# Mutating a nanobody against a homing endonuclease zinc-binding region

Target sequence: MSCSDFVYHDDSEEWSLNVINNHYEEARSRVSSLLERSVEDENGCRLLATQKRPKTRFRGRQVASARLVYCVVNRAVLTERTVIRHRCHNERCVNPSHLVEGSAADNKRDDWDFWANGVDYNLL

Starting nanobody (VHH) sequence: EVQLVESGGGVVQPGRSLRLSCAASGFNFPFETMSWVRQAPGKGLEWIGDIWFPPFATYNPSLKSLVTISRDDSTNTLYLQMNSLRAEDTAIYYCAKHEHKNGQRFDLWGKGTLVTVSS

The predicted pose of the binder on its target:
């Protein structure tokens, strides 16, 4: 056991805590604006125009728009290790219902869950 | 203590409208994504729609023109407005709470409220 007075700082974690604890209403307003500007497609995705992976700057950090949406909607503390996945496999989508924490392997499983029935398969 | 309770079901004539309610308790309702789901007799579950920040809802495309989901965060209540009801809308209607972190979609369900559309 090393003697460590070392305090680890994760810039993403500090940022998300600051958003949730000190700037939540501003962040909620930004998320509402993003959702209002998005266009719904036939699969229920909410798409922001122009970019493969939309980004926004909030409180000194540029993040994927979906990452901010997920943080705010779920009150989620996001570390540098946290990956926000699109169940719909559309990187332009910001629909909160299509966003989950996970890995690349989980994305493949979610494809089967989401599209297999035309209705959300996970409801079974 | 943690629960969802649906209400407003009953027998209704075809062509009429009906509003269902879902009372939430024991969790921070304003910050949760909520859904409505139904199950017709002898059928599987059918997702109706999700809602997060009012008025932002997403819907099953086949039901989009017939339903409206809303929420009142001051009373922790979720609503489903259904219009022009048909016999095939006869089902048990459930509200559900999302869980995103575990890969599961829903981690809390109500007991459901029965809607019967009959002449």

The target is the zinc-binding loop region of a homing endonuclease domain-containing protein from Rhodobacterales. The site spans helical residues including Arg28, Leu35, Val73 and Leu123, loop residues Arg75, Asn95 and Ser97, and strand residue Glu101.

All structures here are computed, so read every effect on binding as a prediction rather than a measurement. Numbering runs sequentially along each chain, without an antibody scheme.

## Asp107 to Tyr

Problem: What does mutating Asp107 to Tyr in CDR3 do to the starting nanobody?

Solution: The design ranks far better, and Tyr107 is carried forward. The start has no reliable binding geometry, whereas this design can be placed on the target. An aromatic ring replaces a negative charge, but it makes no consistent target contact, so direct contacts do not explain the gain.

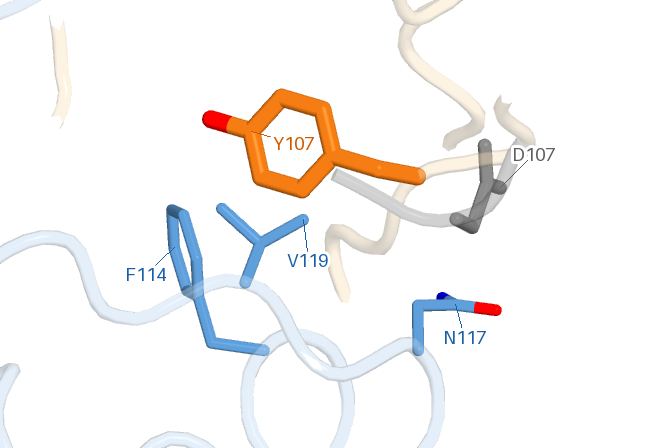
Asp107 to Tyr, with the old side chain gray, the new one orange, and target Phe114, Asn117 and Val119 blue. Here and below, any dashes link polar atoms that lie close in one sampled model; some don't hold up in repeat predictions, and the text doesn't count them.

## Thr58 to Val

Problem: How does Thr58 to Val in CDR2 compare with the best design so far?

Solution: It ranks far worse, so Thr58 stays. Threonine hydrogen-bonds to target Asn95 and rests against Asn95 and Ser97. Valine, similar in size but lacking the hydroxyl, keeps only the Asn95 packing. This polar loop appears to need a hydrogen-bonding partner.

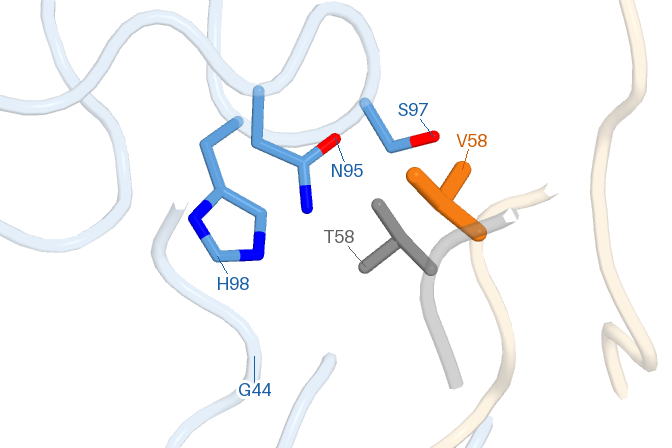
Thr58 to Val beside target Asn95, Ser97 and His98.

## His100 to Trp and Tyr107 to Asn

Problem: What follows from pairing His100 to Trp with Tyr107 to Asn in CDR3?

Solution: The calculation strongly disfavors the pair, and both are dropped. Binder His100 hydrogen-bonds to target Tyr70 and Glu101 and lies against Asn74 and Ala76, while binder Tyr107 has no lasting contact. The mutant cannot be placed reliably, and neither mutation can be blamed alone.

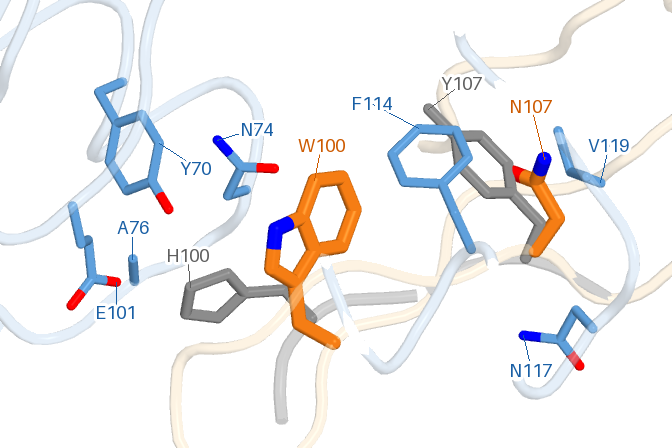
His100 to Trp and Tyr107 to Asn, overlaid on the earlier pose, with target Tyr70, Glu101 and Phe114.

## His100 to Lys

Problem: How does the binder respond to His100 to Lys alone?

Solution: Predicted affinity falls, and His100 remains. Lysine forms a salt bridge with target Glu101 but gives up histidine's contacts with Tyr70, Asn74 and Ala76. Binder Glu32 also loses its salt bridge to target Arg75. The new charge pair and added packing elsewhere apparently cannot replace these interactions.

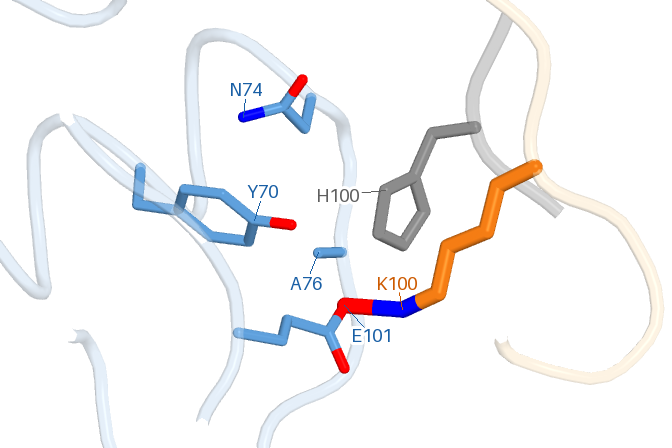
His100 to Lys among target Tyr70, Asn74, Ala76 and Glu101.

## Thr33 to Arg

Problem: Where does Thr33 to Arg in CDR1 rank?

Solution: Far lower, so it is discarded. Threonine only grazes target Val73, and the arginine design has no dependable bound arrangement. A long, charged side chain may fit poorly beside this hydrophobic residue.

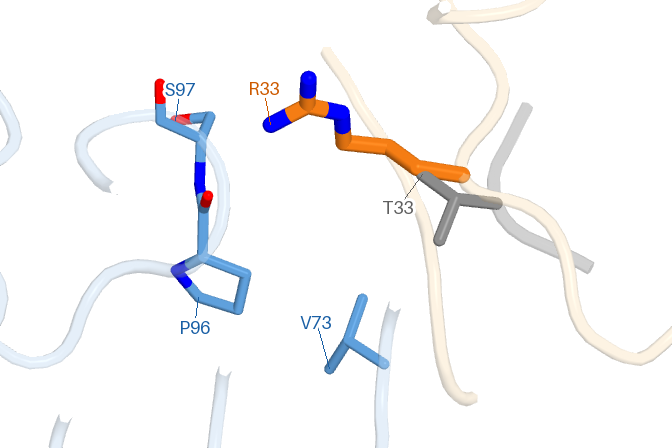
Thr33 to Arg near target Val73, Pro96 and Ser97.

## Thr58 to Asn

Problem: What is the effect of Thr58 to Asn in CDR2?

Solution: The rank is about the same, and Thr58 is retained. Asparagine hydrogen-bonds to target Asn95 and Ser97, where threonine bonds to Asn95 and packs against both. Together with the valine result, this suggests that a polar group matters more here than exact shape.

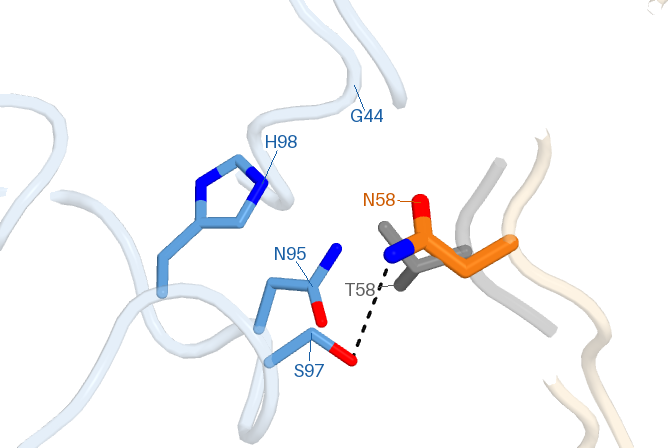
Thr58 to Asn with target Gly44, Asn95 and Ser97.

## Gln104 to Tyr

Problem: How does Gln104 to Tyr in CDR3 fare?

Solution: It ranks worse and is set aside. Neither side chain holds a steady target contact. Binder Phe53 loses its packing against target Val73, but the contacts offer no clear explanation at position 104 itself.

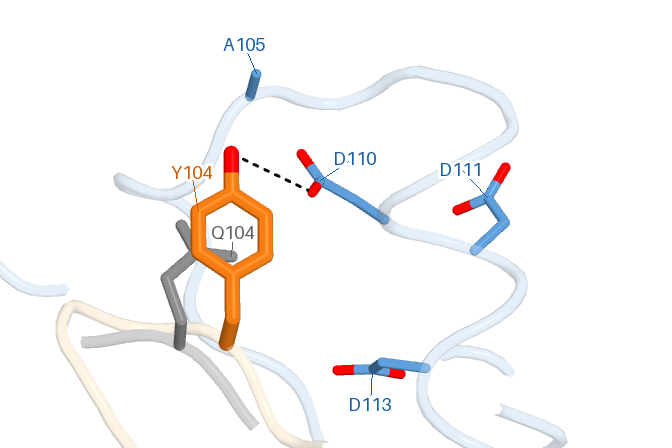
Gln104 to Tyr with target Asp110, Asp111 and Asp113.

## Phe31 to Val and Phe56 to Trp

Problem: What happens when Phe31 to Val in CDR1 accompanies Phe56 to Trp in CDR2?

Solution: Predicted affinity rises, and both mutations join the best design so far. Binder Val31 keeps the packing against target Tyr24 and the backbone hydrogen bond to Arg75, but loses Arg28. Binder Trp56 preserves contact with target Leu35 and Glu36, adding packing and a hydrogen bond at Ser32. Tryptophan's ring NH, which phenylalanine lacks, may help, although neither mutation is tested alone.

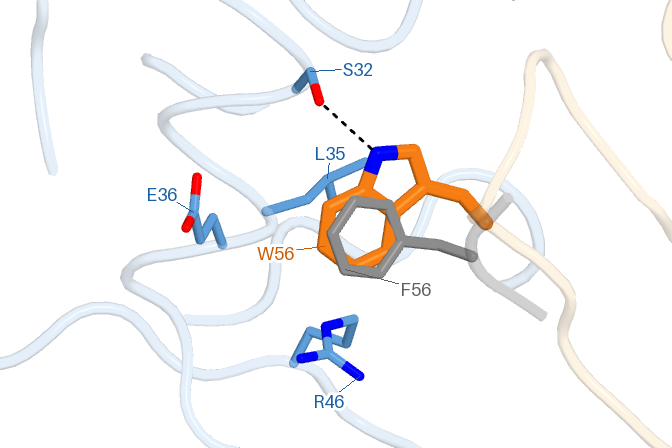
Phe56 to Trp beside target Ser32, Leu35, Glu36 and Arg46.

## Pro30 to Val

Problem: What does Pro30 to Val in CDR1 change?

Solution: The design ranks lower, so Pro30 stays. Both residues merely brush target Arg28, yet binder Trp56 loses its hydrogen bond to target Ser32. Proline restricts the backbone and may help position the neighboring loops.

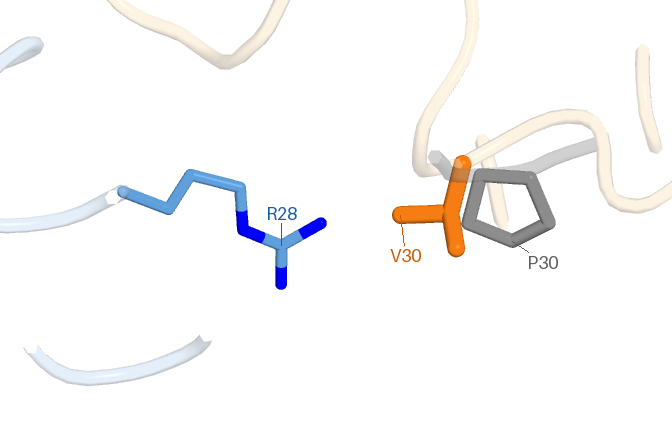
Pro30 to Val next to target Arg28.

## Phe53 to Glu

Problem: How does the calculation judge Phe53 to Glu in CDR2?

Solution: It is favored, giving a new best design so far. Phenylalanine lies against target Arg28 and Val31, whereas glutamate forms a salt bridge with Arg28. Complementing that positive charge probably suits the site better than covering it with a ring.

Other contacts shift too. Binder Trp52 gains target Val31 while losing Asn95 and Pro96, and binder Val31 leaves target Tyr24. Framework Val37 and Leu45 now meet target Leu123 and Leu124, respectively.

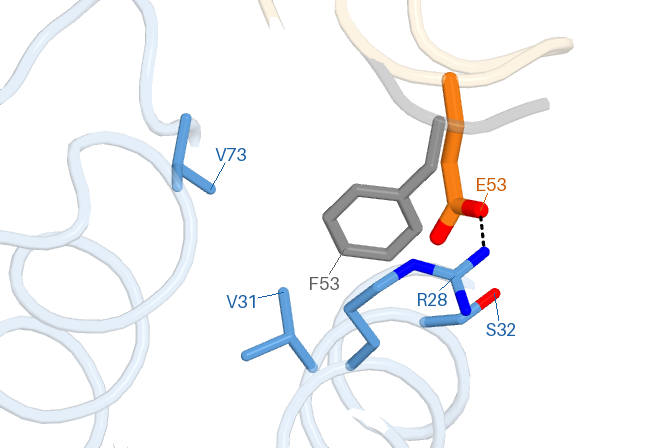
Phe53 to Glu with target Arg28, Val31, Ser32 and Val73.

## Thr58 to Leu and Tyr107 to Leu

Problem: Where does a binder with Thr58 to Leu and Tyr107 to Leu stand?

Solution: It ranks far worse, and neither mutation is kept. In the best design so far, Thr58 hydrogen-bonds to target Asn95, and binder Tyr107 now rests against target Asn122 and Leu123. The mutant yields no trustworthy pose. Losing polarity at position 58 fits the valine result, but the two effects cannot be separated.

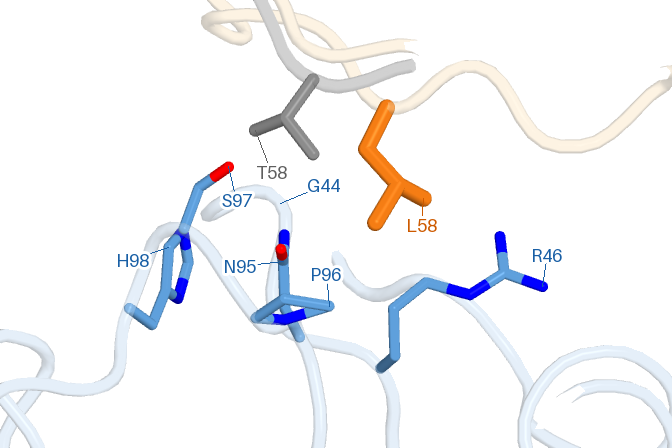
Thr58 to Leu near target Asn95, Pro96 and Ser97.

## Phe106 to Tyr

Problem: What comes of adding a hydroxyl through Phe106 to Tyr in CDR3?

Solution: Predicted affinity falls sharply, and Phe106 remains. Phenylalanine hardly reaches target Asn122, while tyrosine settles against Leu123 and Leu124. Framework Val37, Leu45 and Trp47 lose their contacts with those leucines, though some new contacts form. The tyrosine may displace more useful framework packing.

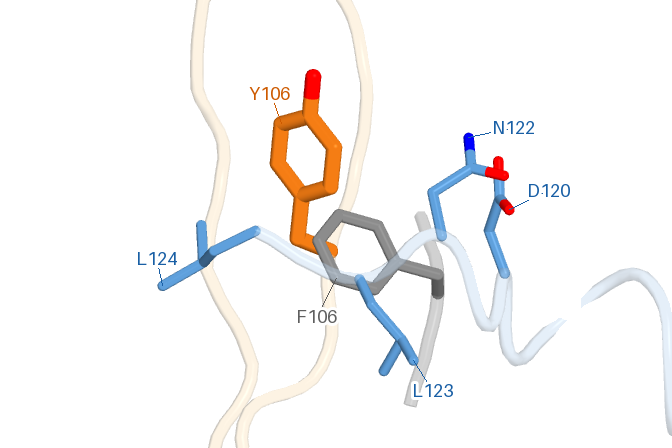
Phe106 to Tyr beside target Asn122, Leu123 and Leu124.

## Val31 to Tyr and Trp52 to Val

Problem: How do the binder mutations Val31 to Tyr and Trp52 to Val perform together?

Solution: They are strongly disfavored by the calculation and left behind. Binder Val31 bonds to target Arg75 through its backbone, and binder Trp52 covers target Val31, Leu35 and Val73. The mutant's placement is uncertain. Removing a large ring from that hydrophobic patch is a plausible cause, but Tyr31 may also contribute.

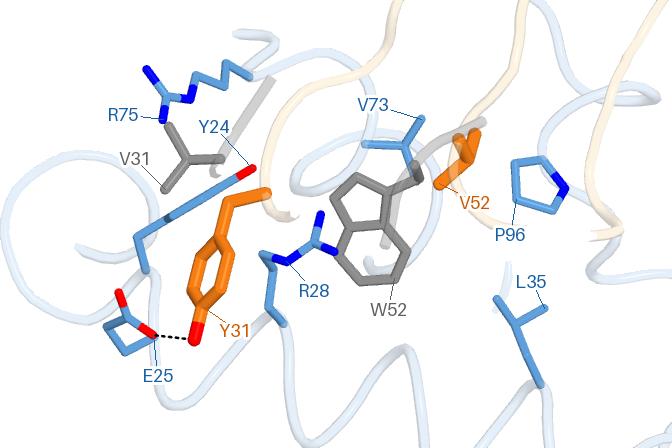
Val31 to Tyr and Trp52 to Val with target Tyr24, Leu35, Val73 and Arg75.

## Gly103 to Arg

Problem: What does Gly103 to Arg in CDR3 do to predicted affinity?

Solution: It is essentially unchanged, so Gly103 stays. Glycine scarcely meets target Glu101, while arginine forms a salt bridge with it. The cost of ordering and desolvating a long side chain may cancel that attraction.

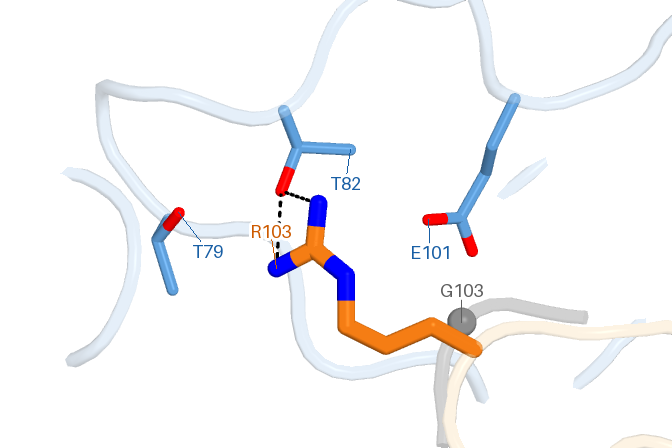
Gly103 to Arg near target Thr79, Thr82 and Glu101.

## Thr33 to Asn and Tyr107 to Met

Problem: How does the binder rank with Thr33 to Asn and Tyr107 to Met?

Solution: It ranks lower, and both are dropped. Asn33 packs against target Val73, which threonine only skims. Met107 keeps target Leu123 but loses Asn122. Binder His100 trades packing against target Tyr70 and Asn74 for Glu101, and framework Val37 loses target Leu123. Either mutation could drive these shifts.

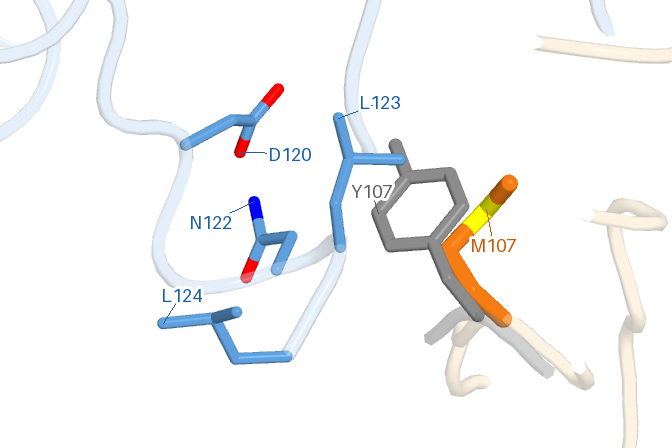
Tyr107 to Met with target Asp120, Asn122, Leu123 and Leu124.

## The overall best design

The best design carries Phe31 to Val, Phe53 to Glu, Phe56 to Trp and Asp107 to Tyr. It ranks far better than the start, and its interface is confidently predicted.

Final sequence: EVQLVESGGGVVQPGRSLRLSCAASGFNFPVETMSWVRQAPGKGLEWIGDIWEPPWATYNPSLKSLVTISRDDSTNTLYLQMNSLRAEDTAIYYCAKHEHKNGQRFYLWGKGTLVTVSS

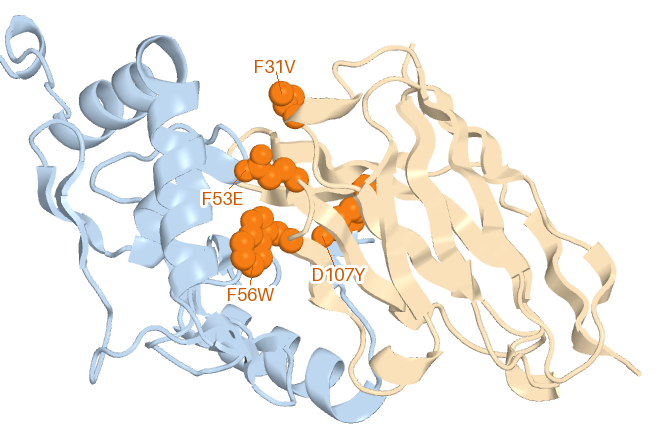
The whole final complex, target pale blue and binder pale orange, with side chains that differ from the start as orange spheres.

## What this target wants

In CDR2, the predictions favor an acid at position 53 facing target Arg28, and a small hydrogen-bonding residue, Thr or Asn, at 58 facing target Asn95 and Ser97. Tryptophans at 52 and 56 cover the target helix around Leu35, though their support comes from paired mutations.

In CDR3, the predictions favor histidine at 100, linking target Tyr70 and Glu101, and tyrosine over aspartate at 107, near target Leu123. Binder Glu32 pairs with target Arg75, while hydrophobic framework residues Val37, Leu45, Trp47 and Trp109 gather around target Leu123 and Leu124.

The calculation disfavors a nonpolar residue at binder position 58, arginine at 33, lysine at 100, valine at 30, and tyrosine at 104 or 106. An added salt bridge or packing contact does not by itself raise predicted affinity, so weigh each against the contacts it displaces.